Side-chain swaps in a nanobody against an archaeal RelE/ParE toxin

A glutamate on one helix, right beside a patch of leucines and alanines, was the most distinctive residue of this site. The target was an archaeal RelE/ParE family toxin from a type II toxin-antitoxin system. All structures here were computed, and the outcomes reflect predictions about the interface rather than measured affinities.

Target sequence: MELVFAEHAQKELADLPPSTQALFLAHLEKIEERPQKKHMRHGIPCHVEKVTRQARIIYNTNGDRVIILHCFATHKEYEKWYNSYR

Starting nanobody: QWQLVESGGGLVQAGGSLRLSCTASGFTVSDFYIGWYRQTAGNEREWVAFIFISGGHIYADSVKGRFTISRDNAKNTVYLQMNSLKPEDTAVYYCAALTYSLPDKSWGQGTPVTVSS

Predicted starting complex, target first:
């Protein structure tokens, strides 16, 4: 699979401390090798990868590409995004 | 003592190429996620490319298709091959080893790259 970053996701990853970037990179590697098949609930057309109890990667797949939509360091940021679908 | 040394920067005309090197001592590069970053004056450092422990890699959108990150384990070195350079690639380039348990800095001194039109 090829990982492609949406505009905001590149900055979100850049803004993380290096130790947190390392955790995100481990999960990005996992996603690249074996993306999830199941979408999020409530009709949201994305996948979620739990990096920590608080941190989340939001992504989708399109053919041979994995499109990284968000790199949320906090659950608060994730909930704000998630609620925007309502 | 862990150390990363960047080298290979310089002055190059637009459209040109440079290869940056990031040589580690005190640790093995293949045990870590290694990143290249760059910083322009007055801005925060931005990531450019990462190489996974597995050897897979990712790139920032602005450099994809032009830059290539690679690793030579025998030389304990990570490279950034930069092709089709543009003036907006002008920056100081840094490499870093990323680890979960050592949140403090792993930055080298950086290597300046200037791309003239």
């Amino acid at each position: 699979m090829e990982l492609v970053f949406a505009e905001h996701a590149q900055k979100e990853l850049a803004d993380l401390p290096p130790s947190t970037q390392a955790l995100f990179l481990a999960h990005l590697e996992k996603i690249e090798e074996r993306p999830q098949k199941k979408h999020m609930r409530h009709g949201i057309p994305c996948h979620v990868e739990k990096v920590t109890r608080q941190a989340r990667i939001i992504y989708n797949t399109n053919g041979d590409r994995v499109i990284i939509l968000h790199c949320f360091a906090t659950h608060k940021e994730y909930e704000k995004w998630y609620n925007s679908y309502r | 003592q862990w150390q990363l040394v960047e080298s290979g920067g310089g002055l190059v005309q637009a459209g040109g190429s440079l290869r940056l090197s990031c040589t580690a001592s005190g640790f093995t590069v293949s045990d870590f996620y290694i990143g290249w970053y760059r910083q322009t004056a007055g801005n925060e450092r931005e990531w450019v490319a990462f190489i996974f422990i597995s050897g897979g890699h990712i790139y920032a959108d602005s450099v994809k298709g032009r830059f290539t990150i690679s690793r030579d384990n025998a030389k304990n070195t990570v490279y950034l091959q930069m092709n089709s350079l543009k003036p907006e690639d002008t920056a100081v380039y840094y490499c870093a080893a990323l680890t979960y348990s050592l949140p403090d800095k792993s930055w080298g001194q950086g290597t300046p790259v200037t791309v003239s039109s």

Numbering runs sequentially along each chain and follows no antibody scheme. Each design was built from, and compared with, the best one so far, called the template.

Leu98Trp replaced a CDR3 leucine that rested against target Pro18 and Ala22. Predicted affinity was much lower, and the complex could not be modelled reliably. The bulky indole probably lacked room so close to the helix.

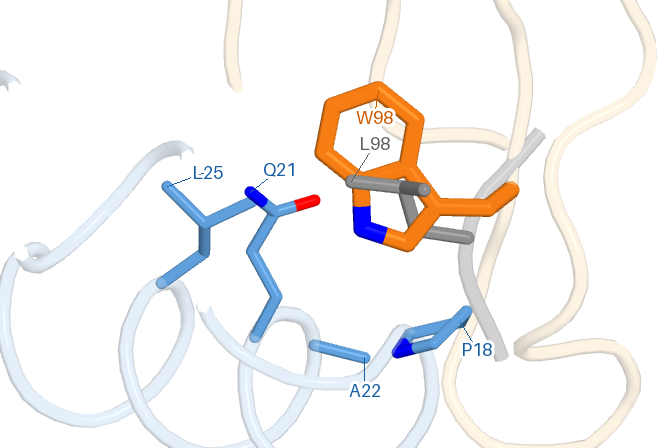
Leu98Trp, with the old side chain gray, the new one orange, and target Pro18, Gln21, Ala22 and Leu25 blue. Dashes in these pictures mark polar contacts in a single prediction; the discussion ignores those that don't recur across predictions.

Phe52Ile + Leu98Ile changed that same leucine along with a CDR2 ring lying on target Leu25, Leu28 and Glu29. Predicted binding was sharply reduced, with no dependable placement of the nanobody. Isoleucine is hydrophobic but branches next to the backbone, a shape that may have fitted poorly at either position.

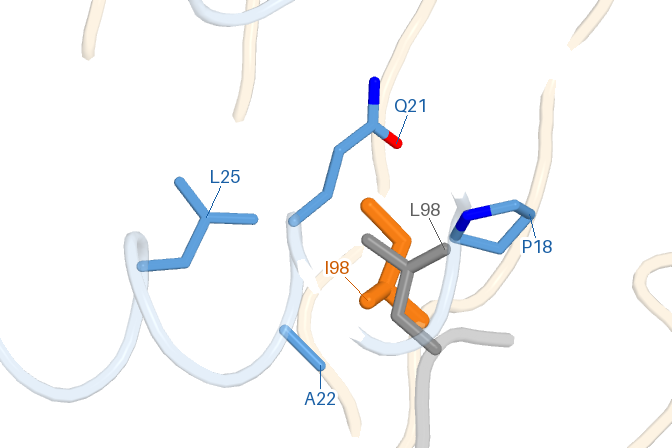
Leu98Ile beside target Pro18, Gln21, Ala22 and Leu25.

Phe52Arg exchanged the ring over target Leu25, Leu28 and Glu29 for a positive charge. This design had far lower predicted affinity and no trustworthy binding geometry. Arginine can pair with glutamate, but it was presumably a poor cover for the two leucines.

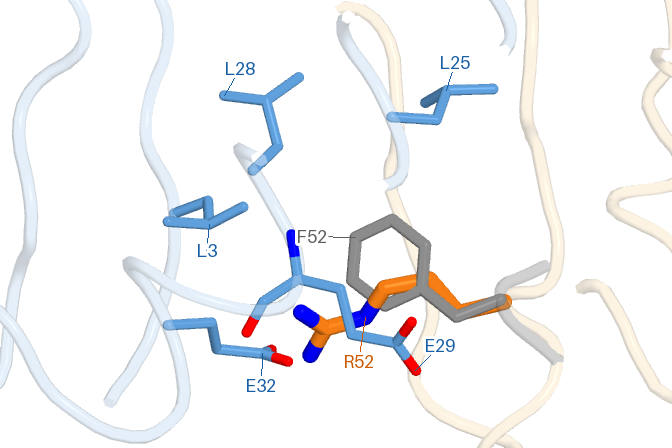
Phe52Arg overlaid on the template's pose, near target Leu25, Leu28, Glu29 and Glu32.

Ile58Met altered the CDR2 residue nestled against Leu3 and Phe5 on a target strand. Predicted binding was greatly reduced. No reliable model emerged, though flexible methionine may have filled that spot less snugly than isoleucine.

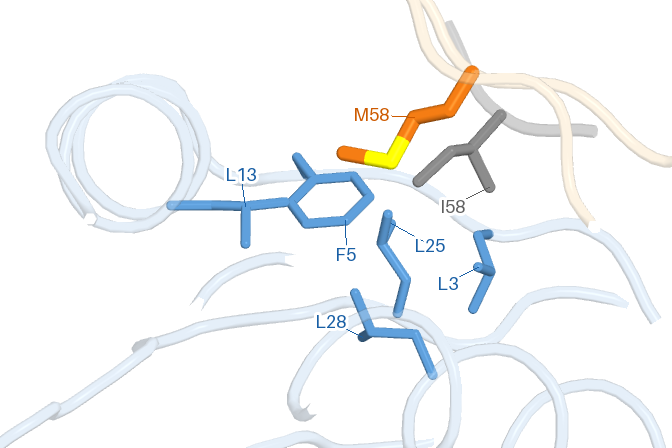
Ile58Met near target Leu3, Phe5 and Leu13.

Tyr33Val replaced a CDR1 tyrosine that covered target Leu25 and Ala26 and hydrogen-bonded to Glu29. The result was a much lower predicted affinity and an uncertain pose. Valine has neither the reach nor the hydroxyl, so it likely gave up both roles.

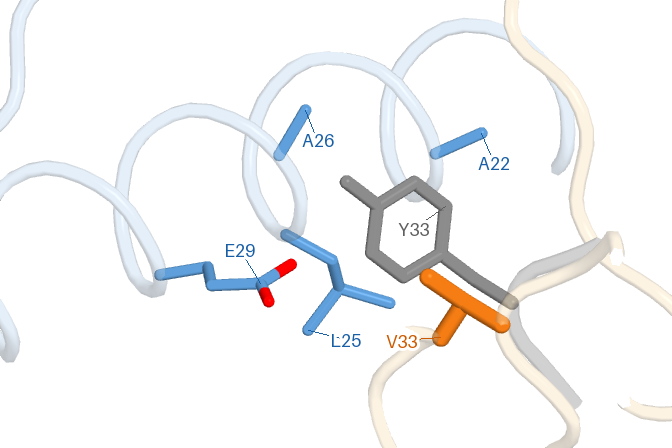
Tyr33Val facing target Leu25, Ala26 and Glu29.

Thr99Arg changed a CDR3 residue that only grazed target Ser19 and Ala22. Predicted binding improved, and this design became the template. The arginine merely brushed Ala22, while binder Ser54 gained packing against target Glu29. Arginine's own contacts did not explain the gain, which may have been indirect.

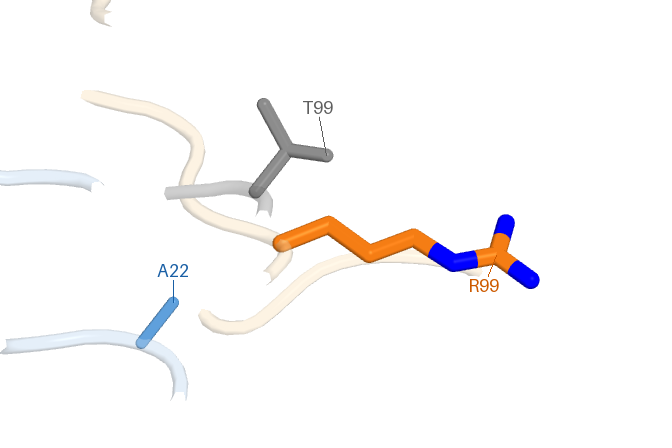
Thr99Arg beside target Ala22.

Phe50Met + Ser54Tyr changed two CDR2 residues: the phenylalanine sat on target Leu25, and the serine lay against target Glu29, hydrogen-bonding through both backbone and side chain. Predicted affinity was far lower, and the nanobody had no clear placement. Losing either the ring or the serine's hydrogen-bond geometry could have been responsible.

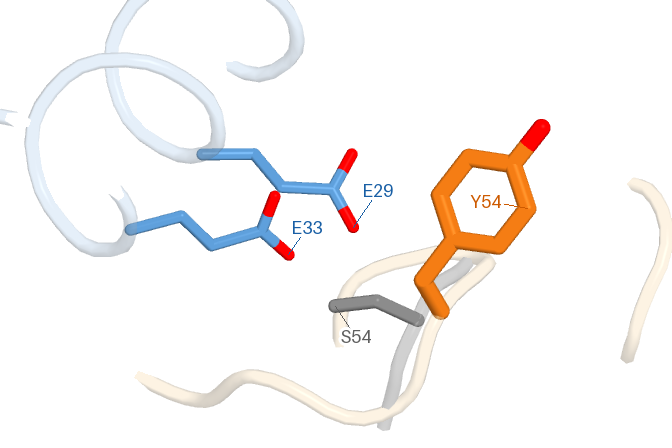
Ser54Tyr overlaid on the template's pose, with target Glu29 and Glu33.

Phe50Gln put an amide in place of the ring touching target Leu25. On its own, this swap reduced predicted binding severely. The new contacts could not be trusted, but a polar group was probably a poor partner for leucine.

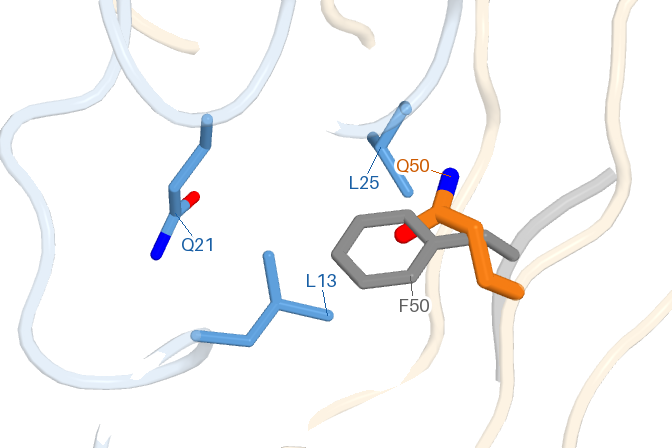
Phe50Gln among target Leu13, Gln21 and Leu25.

Tyr33Arg removed the tyrosine that, in this template, lay across target Leu25, Ala26 and Glu29 and hydrogen-bonded to the glutamate. Predicted affinity came out much lower, without a credible complex. As valine had also fared poorly, the position seemed to need a flat ring with a polar tip, which a complementary charge could not replace.

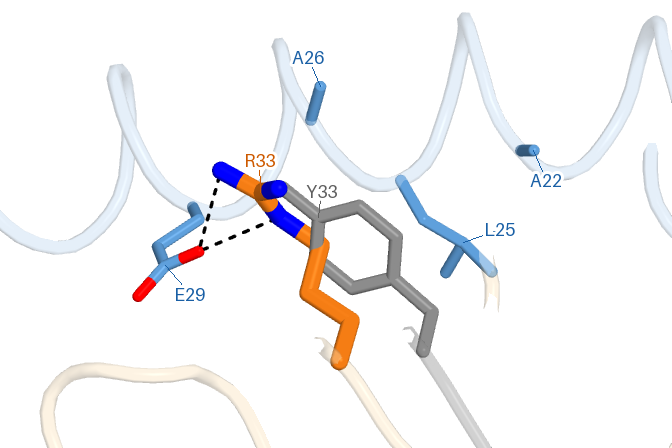
Tyr33Arg facing target Leu25, Ala26 and Glu29.

Ser54Tyr + Asp104Leu replaced the serine holding target Glu29 and a CDR3 aspartate hydrogen-bonded to the backbone and side chain of target Ser19. Predicted binding was heavily reduced, and the pose was unresolved. Both designs carrying Tyr54 had now lost, which cast suspicion on it, although it was never tried alone.

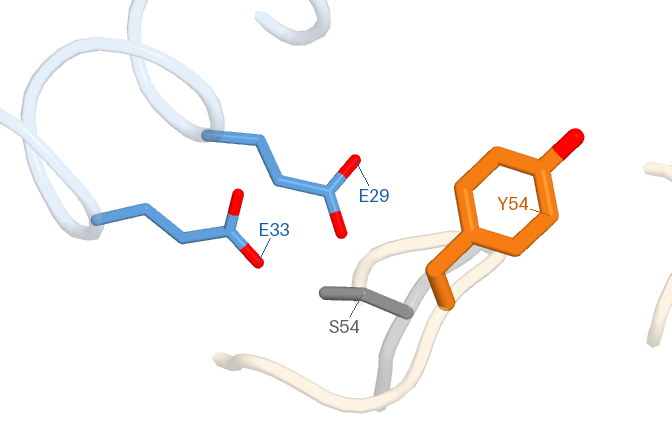
Ser54Tyr beside target Glu29 and Glu33.

Ser54Gly + Leu98Pro changed the same serine and the leucine on target Pro18 and Ala22. Predicted affinity was far lower than the template's, with no convincing arrangement of the chains. Glycine removes the hydroxyl and loosens a loop, while proline constrains one, and either might have disturbed the fit.

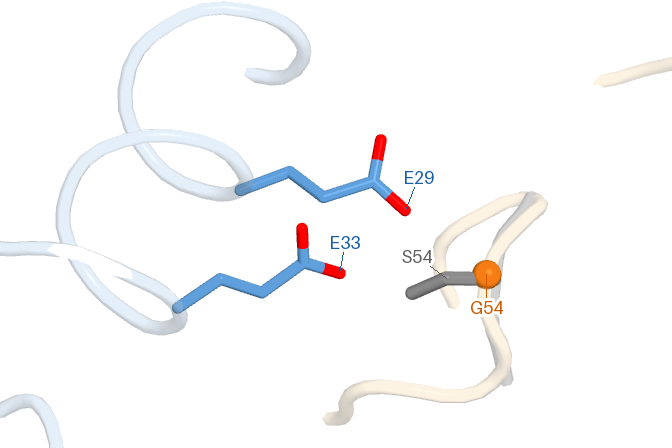
Ser54Gly overlaid on the template's pose, with target Glu29 and Glu33.

Tyr100Pro swapped a CDR3 tyrosine that leaned on target Leu23. Predicted affinity was higher, so Pro100 joined Arg99 in the template. The proline contacted both target Ala22 and Leu23. Its compact ring plausibly sat closer to the helix and may also have steadied the loop.

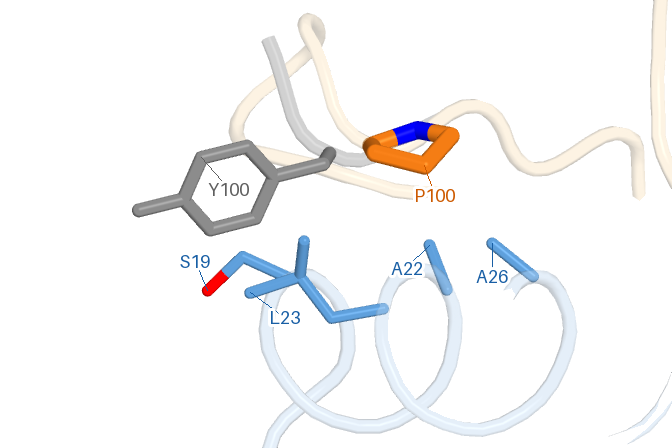
Tyr100Pro near target Ser19, Ala22, Leu23 and Ala26.

Tyr59Gln changed a CDR2 residue with no consistent target contact. Predicted binding was reduced. Glutamine made no lasting contact either, so the interface offered no explanation. The tyrosine may have supported the nanobody's own structure.

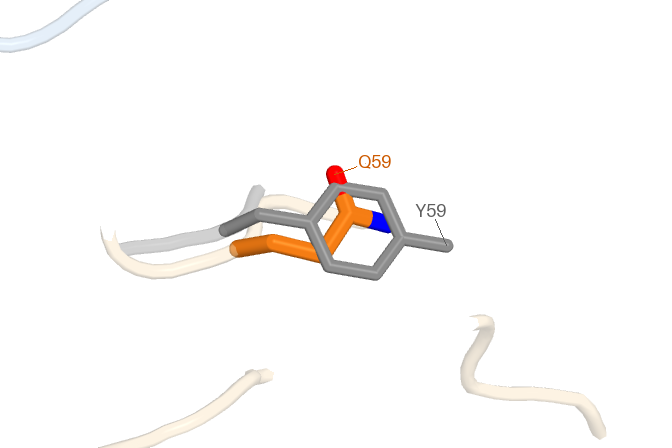
Tyr59Gln, with no target residue close enough to be drawn.

Ser54Arg + Asp104Ala replaced the serine on target Glu29 and the aspartate, which by now only skimmed target Pro18. The pair improved predicted binding, and both swaps were carried forward. Arg54 kept the backbone hydrogen bond to target Glu29, and it lay against both Glu29 and Glu33, forming a salt bridge with each. Ala104 still only skimmed Pro18, while binder Lys64 gained a hydrogen bond to the backbone of target Leu3. Bridging two glutamates one helical turn apart was the likeliest benefit, but neither swap was tested separately.

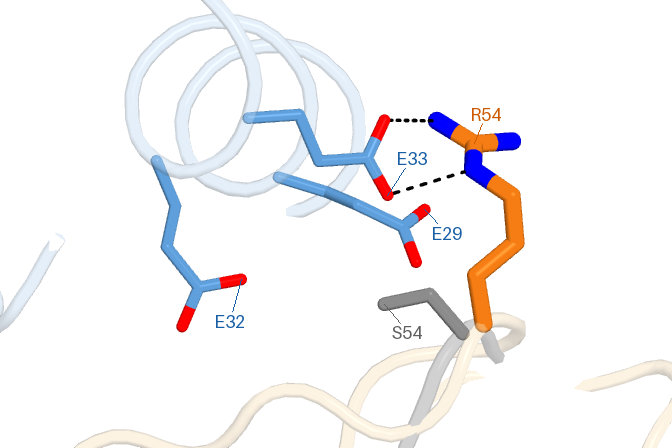
Ser54Arg beside target Glu29, Glu32 and Glu33.

Phe52Leu + Arg99Thr replaced the ring then spanning target Leu3, Leu28, Glu29 and Glu32, and the arginine brushing target Ala22. Predicted affinity was much lower. Leu52 reached only target Leu25 and Glu29, and Thr99 stayed marginal. Binder Trp47 lost its packing on target Phe5 and its hydrogen bond to the Gln10 backbone, and binder Asp61 approached the like-charged target Glu7. Some contacts formed elsewhere, including binder Phe50 on target Gln21. The nanobody had apparently shifted, perhaps because of the smaller side chain at 52, though undoing the earlier gain at 99 may have contributed.

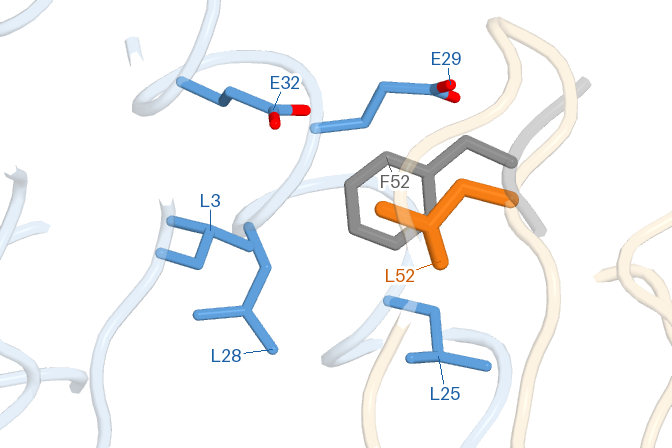
Phe52Leu among target Leu3, Leu25, Leu28, Glu29 and Glu32.

Phe50Val + Phe52Met exchanged both CDR2 rings, the first on target Leu25 and the second across target Leu3, Leu28, Glu29 and Glu32. Predicted binding was strongly reduced. Val50 still touched Leu25, but Met52 kept only Leu28 and Glu29, and binder Lys64 lost its hydrogen bond to target Leu3. Hydrophobicity without the breadth of a ring seemed insufficient at one or both positions.

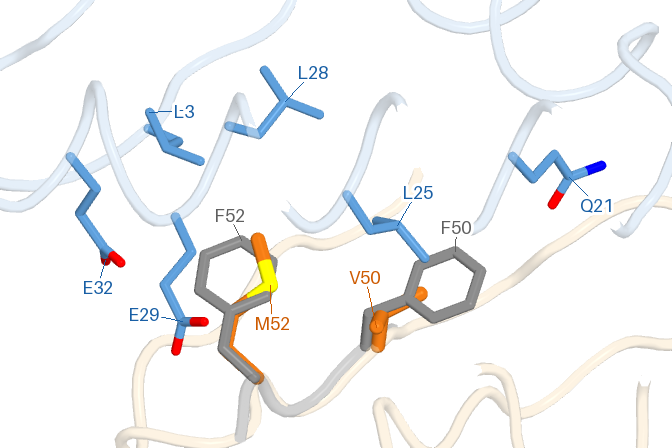
Phe50Val + Phe52Met near target Leu3, Leu25, Leu28, Glu29 and Glu32.

Pro100Ala trimmed the proline resting on target Ala22 and Leu23. Predicted affinity was lower. Alanine retained only Leu23, and binder Ile53 lost a backbone hydrogen bond to target Glu29. Proline's advantage over tyrosine therefore probably involved its shape or stiffness, beyond simply being smaller.

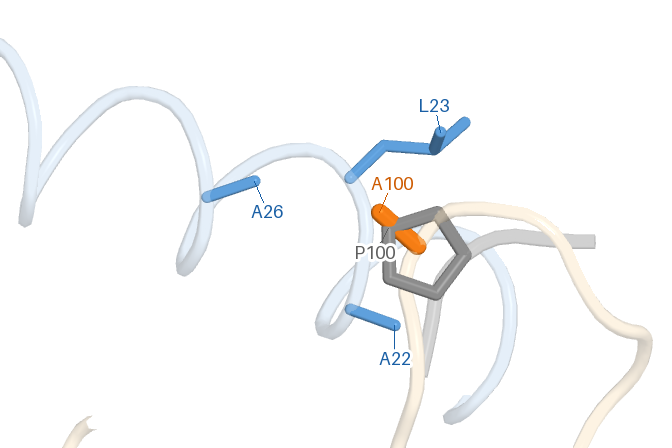
Pro100Ala beside target Ala22, Leu23 and Ala26.

The best design overall was Ser54Arg + Thr99Arg + Tyr100Pro + Asp104Ala, with a confidently modelled interface and much higher predicted affinity than the start.

Final nanobody: QWQLVESGGGLVQAGGSLRLSCTASGFTVSDFYIGWYRQTAGNEREWVAFIFIRGGHIYADSVKGRFTISRDNAKNTVYLQMNSLKPEDTAVYYCAALRPSLPAKSWGQGTPVTVSS

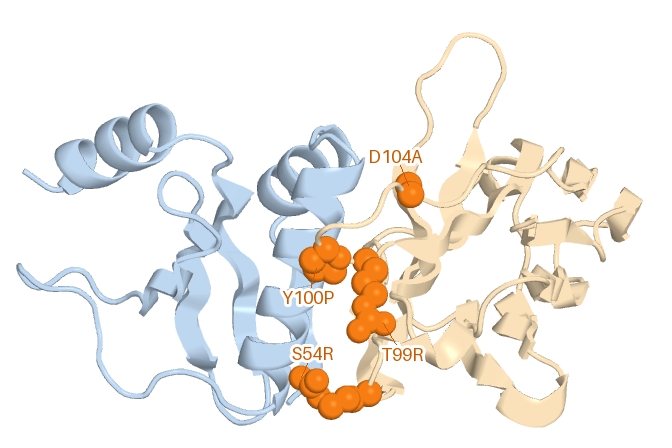
The final complex, with the target pale blue, the nanobody pale orange and the side chains that differ from the start as orange spheres.

Against this target, the predictions favored an aromatic core of binder Tyr33, Phe50 and Phe52 over target Leu25, Leu28 and Glu29, flanked by isoleucine at binder position 58 and leucine at 98. They also favored proline at 100 and arginines at 54 and 99, with Arg54 facing the target's paired glutamates. The nanobody framework supplied further contacts that were never varied: Trp47 on target Phe5, Gln10, Leu13 and Ala14, Tyr37 hydrogen-bonded to target Gln21, and Lys64 paired with target Glu2.

The predictions argued against trading the core rings for aliphatic, polar or charged side chains, reshaping Ile58 or Leu98, and assuming that Tyr59 was dispensable because it made no steady contact. Positive charge was favored at the acidic edge of the site, provided the aromatic cover over the leucines stayed in place.